Scientist: We need a protein that binds the CdiI immunity protein domain-containing protein from Alphaproteobacteria. Here is the target, which may be one domain of the full protein: MPAQMSDEFEGLCVGLDTALCRPHARAATIEDSRKRLDSAIHEALSGFDAASLVSLRDFISDVLASDDPAKQLEELWMNLKPTKVFFGGSNADESNSAYVYIFKQVRRAIEEKLTSAE
The starting binder is a 74-residue miniprotein: SNKIRELRIKTKDLIEETQEKGKPDLDKYYEIKEEAKELEFNLPDDNSSKRMFKILLDLIEILEDIFKSYSSNQ

Computed backbone of the complex, before any changes:
Amino acid sequence: MPAQMSDEFEGLCVGLDTALCRPHARAATIEDSRKRLDSAIHEALSGFDAASLVSLRDFISDVLASDDPAKQLEELWMNLKPTKVFFGGSNADESNSAYVYIFKQVRRAIEEKLTSAE
Amino acid sequence: SNKIRELRIKTKDLIEETQEKGKPDLDKYYEIKEEAKELEFNLPDDNSSKRMFKILLDLIEILEDIFKSYSSNQ
Repeated sequence: MPAQMSDEFEGLCVGLDTALCRPHARAATIEDSRKRLDSAIHEALSGFDAASLVSLRDFISDVLASDDPAKQLEELWMNLKPTKVFFGGSNADESNSAYVYIFKQVRRAIEEKLTSAE
Repeated sequence: SNKIRELRIKTKDLIEETQEKGKPDLDKYYEIKEEAKELEFNLPDDNSSKRMFKILLDLIEILEDIFKSYSSNQ
């Protein structure tokens, strides 16, 4: 049974999908691709206040702690009818999931924003 | 909320159509801009609605930048 999607998570996903639609120079390296993702994550988080960031972080942490986080994250993302789809990871080993990687990066970015607000 | 989602999808569809055809459809673009103004006027005063509307405006900005790129190449 998929996790019930919070408004904050939906907003993050729709915002991230939109940010990734921005025209961009073709990435030459894996590092360039990571920088583009980081920029899109920060853009998607820019409209969140502290209470919304805490709620978003907690939701992401709950999904990441679940039995099959890669499958749940992919299902939540695909239910929003996104423009972007992510690839990676094996069916038997969730450690290589692009969805798990991306949402761990989102959580890290949230924690950085919450710390710097002090 | 459903209207914001519908307009976002419409905007994404126009982005894809423009990139596939290589030709901007200005009538659809101005229709989207007019619909966005109507949504702003009727926007509910809650954080979720405001967040989703801002994302819609960002997407419309992306559409505008794409249209500008075709005008520069013409």
Where does it sit?

Colleague: Mostly on target helices, along a strip with Gly11, Val14, Gly15, Thr18 and Cys21 at its middle. Acidic residues flank it: Asp7, Glu8, Glu10, Asp17 and Glu43. Target loops add Arg22 and Pro23, Phe48 and Asp49, and Lys81 to Thr83. The binder uses its first and third helices, with Ile55 at the centre. Every structure and every binding result we discuss is a computer prediction; none has been measured.

Scientist: Trial 1 is a swap on the third helix, Ser48 to Asn. Ser48 rests against target Asp7. Is the variant predicted to gain or lose affinity?

Colleague: It is likely to gain affinity, so Asn48 is carried forward. It still sits against target Asp7. Asn is larger than Ser and brings an uncharged amide, which probably suits an acidic neighbour better.

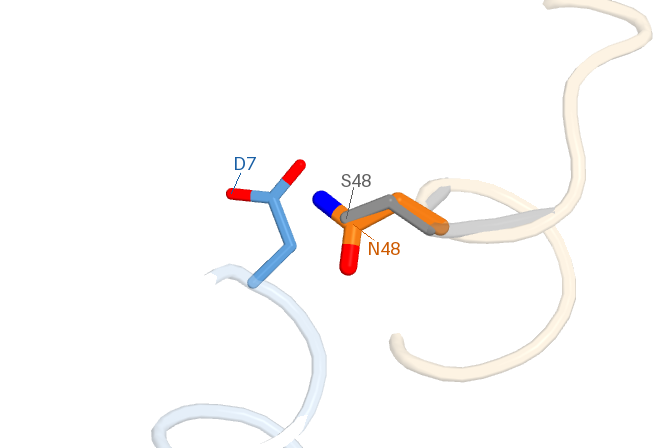
Binder Ser48 to Asn beside target Asp7, with the old side chain in gray, the new one in orange and the target in blue. Throughout, dashed lines are the polar contacts of just the one model drawn; a bond that most other predictions lack is treated as absent in the text.

Scientist: Trial 2 is Lys54 to Phe, also on the third helix. Lys54 has no steady contact with the target. If we make that swap, do we lose affinity?

Colleague: Yes, predicted affinity falls, and Lys54 stays. Phe54 finds no steady target contact either, so the contacts don't explain the drop. A greasy ring with nothing to rest on may simply be a poor trade for a charged side chain.

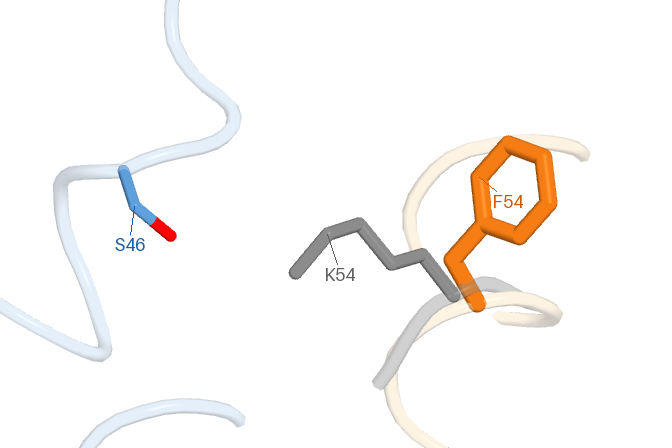
Binder Lys54 to Phe, shown with target Ser46.

Scientist: Trial 3 pairs two first-helix swaps, Lys12 to Gln and Ile15 to Leu. Lys12 forms a salt bridge with target Asp17 and hydrogen-bonds to Thr83 and the backbone of Lys81. Ile15 touches nothing steadily. Does the pair improve complementarity?

Colleague: Yes, predicted binding improves by a large margin, and both swaps are kept. Gln12 hydrogen-bonds to target Asp17 and Thr83, Leu15 now reaches Cys21, and the binder's Glu16 settles against Thr83. Arg51 loses its hydrogen bond to target Ser52. Taking a positive charge away from target Lys81 may help, but the pair can't be separated.

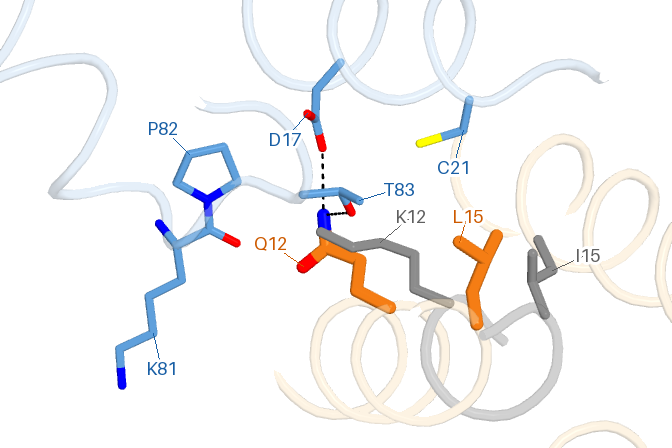
Binder Lys12 to Gln and Ile15 to Leu, with target Asp17, Cys21, Lys81, Pro82 and Thr83.

Scientist: Trial 4 is Leu59 to Gln, on the third helix. Leu59 lies against target Thr18. Is the variant a stronger binder?

Colleague: No, it's predicted to be a much weaker one, so Leu59 stays. Gln59 keeps the Thr18 contact and even adds a hydrogen bond to it. But Ile55 loses its own contact with Thr18, and Gln12 lets go of target Asp17. A polar side chain probably costs more here than one hydrogen bond returns.

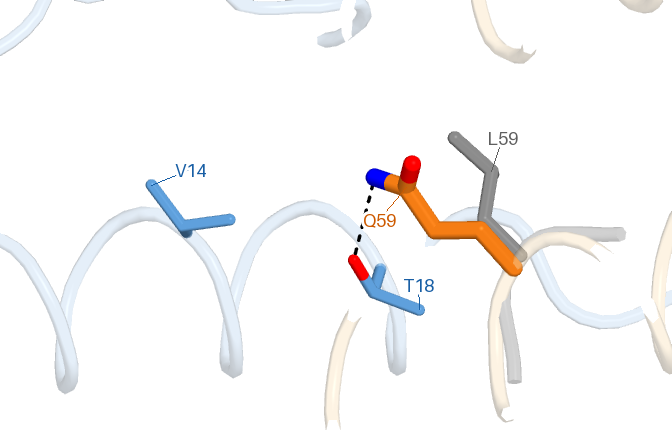
Binder Leu59 to Gln, with target Val14 and Thr18.

Scientist: Trial 5 takes two positions back to their starting residues: Gln12 to Lys and Asn48 to Ser. In the best design so far, Gln12 hydrogen-bonds to target Asp17 and Thr83, and Asn48 sits against Asp7. Should we expect a gain or a loss?

Colleague: A large loss of affinity is predicted, and both swaps are dropped. Lys12 bonds to the backbone of target Lys81 and leans on Thr83, but has no link to Asp17. Ser48 only grazes Asp7, and the binder's Met52 loses Glu10. The smaller Ser and the returning positive charge are both plausible causes, and the trial can't divide the blame.

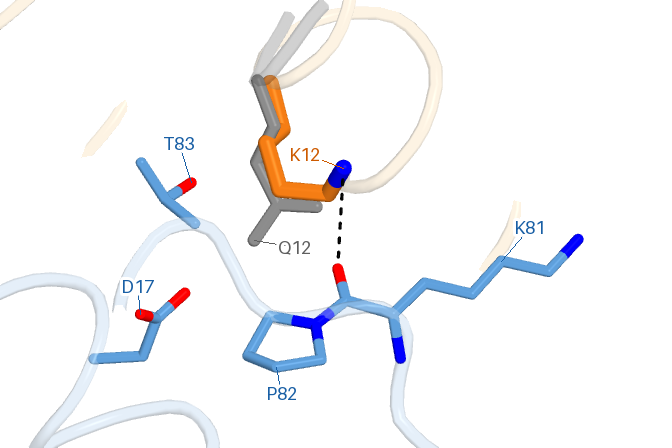
Binder Gln12 to Lys, with target Asp17, Lys81, Pro82 and Thr83.

Scientist: Trial 6 makes four swaps: Arg8 to Trp on the first helix, then Ile55 to Ser, Asp58 to Trp and Ile62 to Arg on the third. Arg8 touches target Val14 and the backbone of Leu80. Ile55 covers Val14, Gly15 and Thr18. Asp58 sits near Glu43, a like charge, and Ile62 meets Thr18, Cys21 and Arg22. Do we lose affinity?

Colleague: Yes, it falls a long way in the prediction, and none of the four is kept. The model can't place this variant reliably, so there are no new contacts to read. Losing two greasy residues from the middle of the interface is a likely contributor, but no single swap can be blamed.

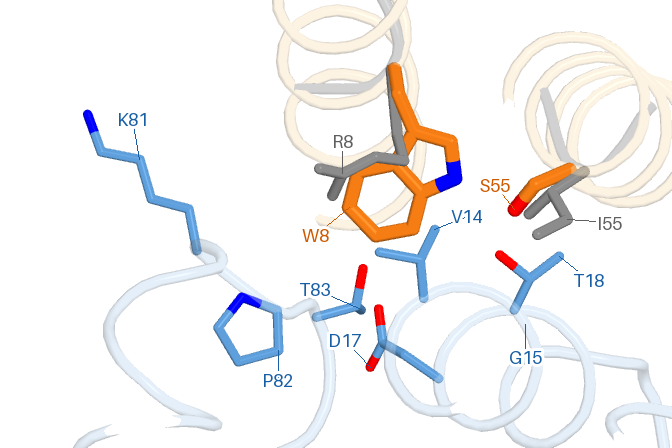
Binder Ile55 to Ser and Arg8 to Trp, laid onto the earlier design's pose, with target Val14, Gly15, Asp17, Thr18, Lys81, Pro82 and Thr83.

Scientist: Trial 7 combines Ile9 to Leu on the first helix with Asn47 to Lys on the third. Ile9 lies against target Lys81, and Asn47 has no steady contact. Does this improve complementarity?

Colleague: Yes, binding is predicted to improve, and both swaps are carried forward. Leu9 keeps its place against target Lys81, while Lys47 forms a salt bridge with Asp49. Arg51 regains its hydrogen bond to target Ser52, and Gln12 trades Asp17 for the backbone of Lys81. The new pairing of opposite charges is the clearest likely reason, though Leu9 may contribute.

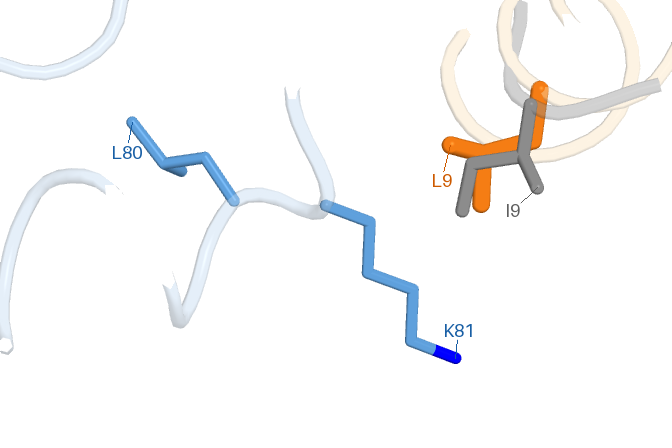
Binder Ile9 to Leu, with target Leu80 and Lys81.

Scientist: Trial 8 is Gln12 to Arg, with Ser72 to Asn near the end of the third helix. Gln12 now bonds to the backbone of target Lys81, and Ser72 touches nothing steadily. Is this a stronger binder?

Colleague: No, a weaker one is predicted, and the best design so far stands. Arg12 actually gains contacts: hydrogen bonds to the backbone of target Lys81 and Pro82, plus packing against Lys81. Asn72 gains none. Putting a positive charge against a target lysine may cancel the benefit.

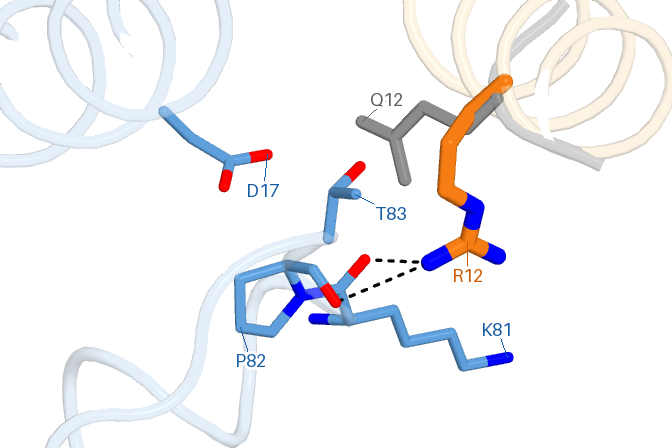
Binder Gln12 to Arg, with target Asp17, Lys81, Pro82 and Thr83.

Scientist: Trial 9 has four swaps on the third helix: Met52 to Leu, Asp65 to Glu, Ser69 to Ile and Ser72 to Lys. Met52 covers target Glu10 and Val14, and the other three have no steady contact. Gain or loss?

Colleague: A gain in affinity is predicted, and all four are kept. Leu52 holds the same two target residues, Ile69 now rests on Pro23, and Glu65 brushes Arg22 and Pro23. Lys72 still touches nothing. Arg8 recovers its hydrogen bond to the backbone of target Leu80. Greasy Ile69 against a proline is a sensible source of benefit, but the four came together.

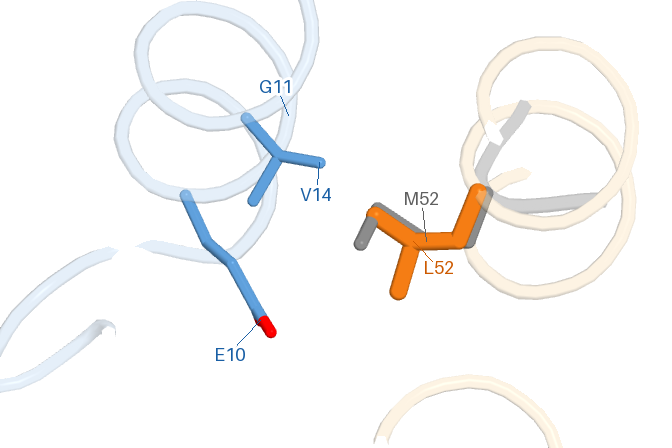
Binder Met52 to Leu, with target Glu10, Gly11 and Val14.

Scientist: Trial 10 trims two greasy residues: Leu9 to Val on the first helix and Leu52 to Ala on the third. Leu9 lies on target Lys81, Leu52 on Glu10 and Val14. Do we lose affinity?

Colleague: Yes, the predicted loss is large, and both leucines stay. The model finds no trustworthy pose, so the new contacts can't be described. Both replacements are smaller and probably leave gaps, but their shares are unknown.

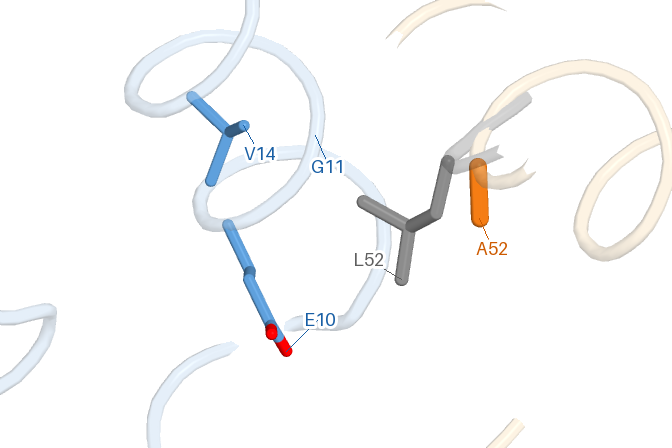
Binder Leu52 to Ala, with target Glu10, Gly11 and Val14.

Scientist: Trial 11 is Gln12 to Lys with Leu52 to Met. Gln12 bonds to the backbone of target Lys81, and Leu52 covers Glu10 and Val14. Does the pair improve the fit?

Colleague: No, binding is predicted to worsen greatly, and neither is kept. Lys12 holds the backbone bond and adds Thr83, but Met52 keeps only Val14. Contacts from the binder's Arg8, Leu9 and Glu16 to the target's Leu80 to Thr83 stretch disappear too. Lysine's charge near target Lys81 may again be unhelpful, though Met52 could matter as much.

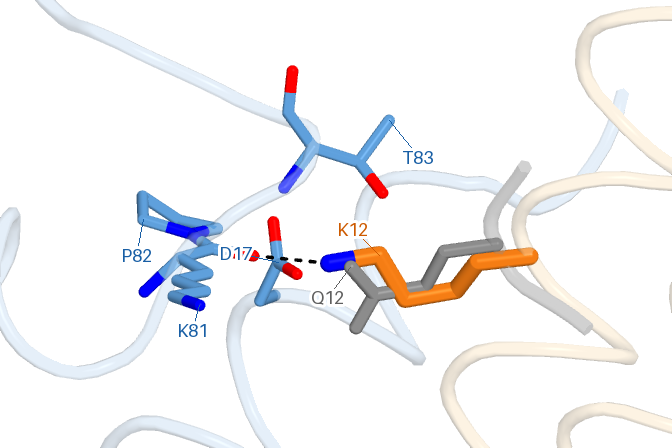
Binder Gln12 to Lys, with target Asp17, Lys81, Pro82 and Thr83.

Scientist: Trial 12 is a single swap on the third helix, Arg51 to Met. Arg51 lies against target Phe48 and hydrogen-bonds to Ser52. Is the variant a stronger binder?

Colleague: No, it's predicted to be weaker, so Arg51 stays. Met51 still covers target Phe48 and adds Gly11, and Lys47 picks up a hydrogen bond to Ser52. What goes missing is arginine's positive charge, which probably suits this acidic side of the target.

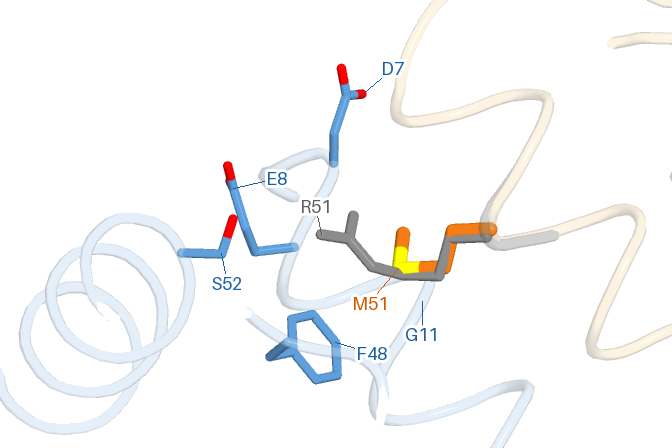
Binder Arg51 to Met, with target Asp7, Glu8, Gly11, Phe48 and Ser52.

Scientist: Trial 13 makes four swaps: Arg8 to Ile, Ile55 to His, Glu65 to Asp and Ile69 to Trp. Arg8 touches target Val14 and the backbone of Leu80. Ile55 covers Gly11, Val14, Gly15 and Thr18. Glu65 grazes Arg22 and Pro23, and Ile69 rests on Pro23. Gain or loss?

Colleague: A large loss is predicted, and all four are dropped. Ile8 keeps target Val14, and the binder's Arg5 takes over the Leu80 backbone bond. His55 bonds to the backbone of Gly11 but loses Thr18, while Asp65 and Trp69 have no steady contact. A polar ring in the greasy centre is one likely problem among several.

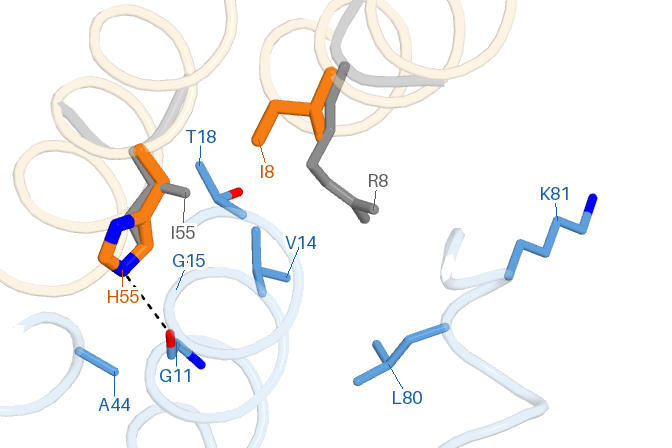
Binder Ile55 to His and Arg8 to Ile, with target Gly11, Val14, Gly15, Thr18, Ala44, Leu80 and Lys81.

Scientist: Trial 14 is Glu16 to Met, on the first helix. Glu16 sits against target Thr83. Do we lose affinity?

Colleague: No, affinity is predicted to hold about level. With no gain, Glu16 remains in the best design so far. Met16 also sits against target Thr83, Gln12 touches Thr83 as well, and Leu15 meets Cys21. This spot apparently needs no charge.

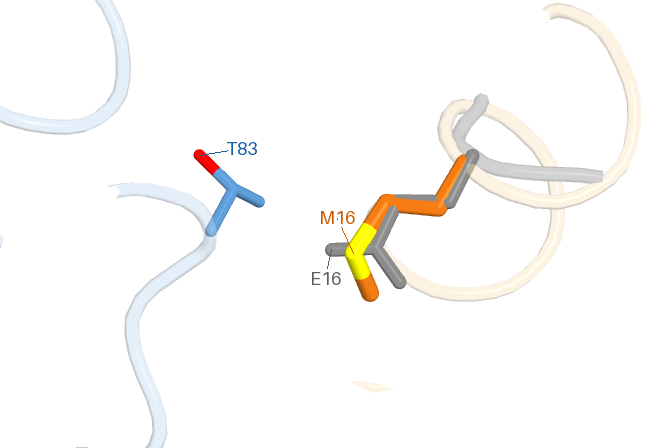
Binder Glu16 to Met, with target Thr83.

Scientist: Trial 15 joins Asn48 to Glu and Ile66 to Val, both on the third helix. Asn48 sits against target Asp7, and Ile66 grazes Cys21 and Pro23. Does this improve complementarity?

Colleague: No, binding is predicted to worsen, and both are dropped. Glu48 sits close to target Asp7 and Glu10, and the like charges probably repel. Val66 grazes only Pro23, so it may add to the loss.

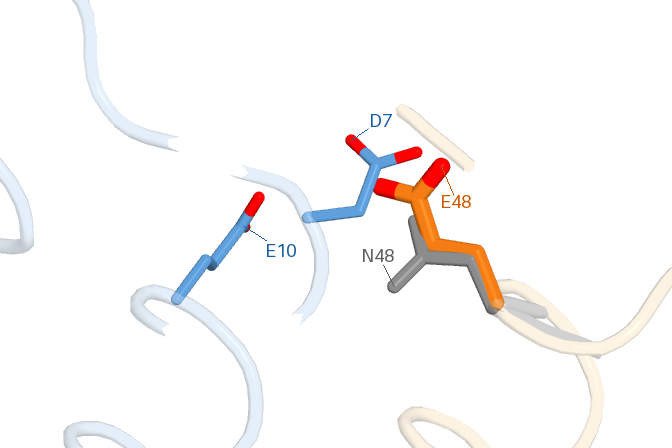
Binder Asn48 to Glu, with target Asp7 and Glu10.

Scientist: Trial 16 is Lys47 to His with Ile62 to Gln. Lys47 has its salt bridge with target Asp49, and Ile62 covers Thr18, Cys21 and Arg22. Is this a stronger binder?

Colleague: No, a far weaker one is predicted, and the original pair stays. Again there's no dependable pose to read. Polar Gln in place of greasy Ile62 is a likely fault, as is weakening the charge opposite Asp49, but they can't be told apart.

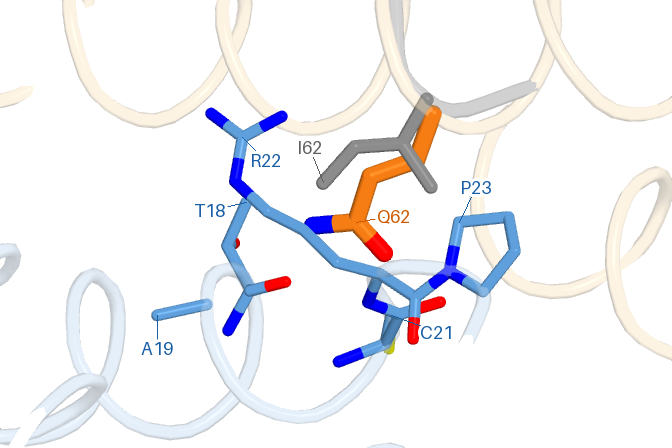
Binder Ile62 to Gln, laid onto the earlier design's pose, with target Thr18, Ala19, Cys21, Arg22 and Pro23.

Scientist: Trial 17 is Gln12 to Asn with Leu52 to Ile. Gln12 bonds to the backbone of target Lys81, and Leu52 covers Glu10 and Val14. Gain or loss?

Colleague: A large loss of affinity is predicted, and neither is kept. Asn12 bonds to target Thr83 instead of Lys81, and Ile52 has no steady contact at all. Asn is shorter than Gln, and Ile is shaped differently from Leu; either could matter.

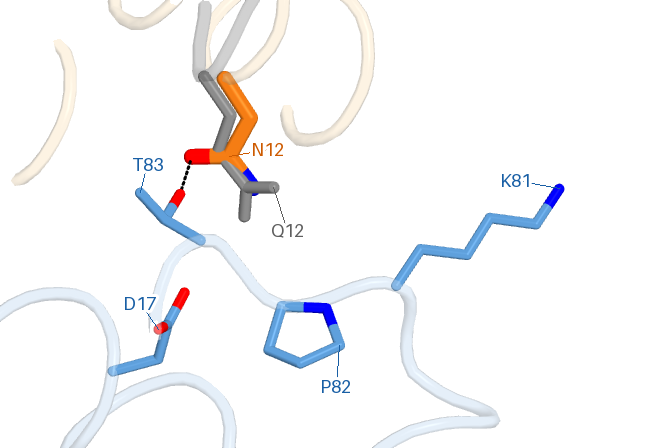
Binder Gln12 to Asn, with target Asp17, Lys81, Pro82 and Thr83.

Scientist: Trial 18 returns to Arg51, this time swapping it to Ile. Arg51 still has target Phe48 and its hydrogen bond to Ser52. Do we lose affinity?

Colleague: Yes, a great deal in the prediction, and Arg51 stays. Ile51 keeps target Phe48, and Lys47 bonds to Ser52. But Arg8 loses the Leu80 backbone, and Leu52 loses Glu10. As with Met51, the missing positive charge is a likely cause.

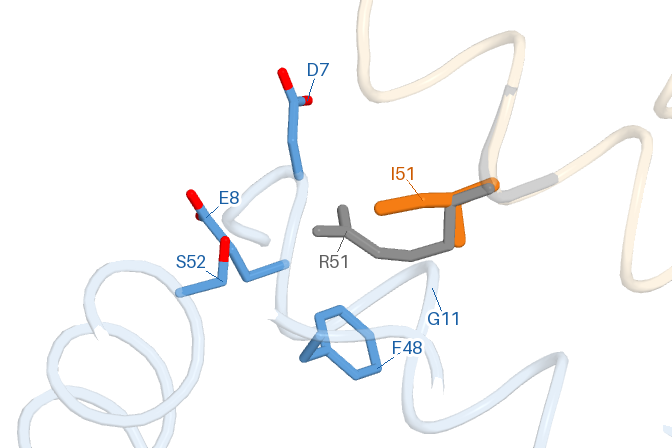
Binder Arg51 to Ile, with target Asp7, Glu8, Gly11, Phe48 and Ser52.

Scientist: That was the last trial. Which design comes out on top?

Colleague: The one from trial 9, predicted to bind far better than the start: SNKIRELRLKTQDLLEETQEKGKPDLDKYYEIKEEAKELEFNLPDDKNSKRLFKILLDLIEILEEIFKIYSKNQ

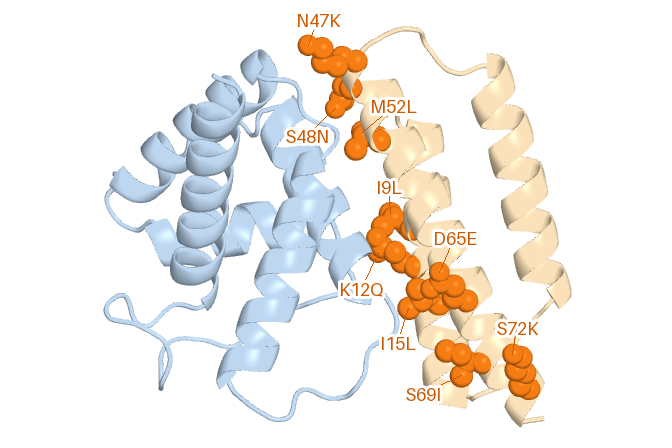
The whole final complex, with the target in pale blue, the binder in pale orange and the side chains that differ from the start as orange spheres.

Scientist: So what does this target want from a binder?

Colleague: The predictions favor a greasy stripe down the third helix: Leu52, Ile55, Leu59 and Ile62, facing the target strip from Glu10 to Arg22. Leu59 has the cleanest evidence, since Gln there failed alone. Polar replacements at 55 and 62 failed only in company, as did every alternative to Leu52. Ile69 against target Pro23 looks useful, but it arrived with other swaps.

Around that stripe, charge matters. Arg51 is well supported, because two uncharged replacements each did worse alone. Lys47 opposite target Asp49 fits the same logic, with less certainty. At 48, Asn beat Ser on its own, and an acidic residue beside target Asp7 and Glu10 is best avoided.

On the first helix, a medium-length, uncharged Gln12 looks best near target Lys81. Lys, Arg and Asn all did worse there, though always alongside another swap. Leu9 also seems worth keeping, while position 16 tolerates either Glu or Met.

Scientist: And what stays open?

Colleague: Asp58 sits near target Glu43, an apparent mismatch, yet the only replacement tried was Trp, within a failed group of four. And extra contacts alone are a poor guide: Arg12 gained several and was still predicted to bind less well.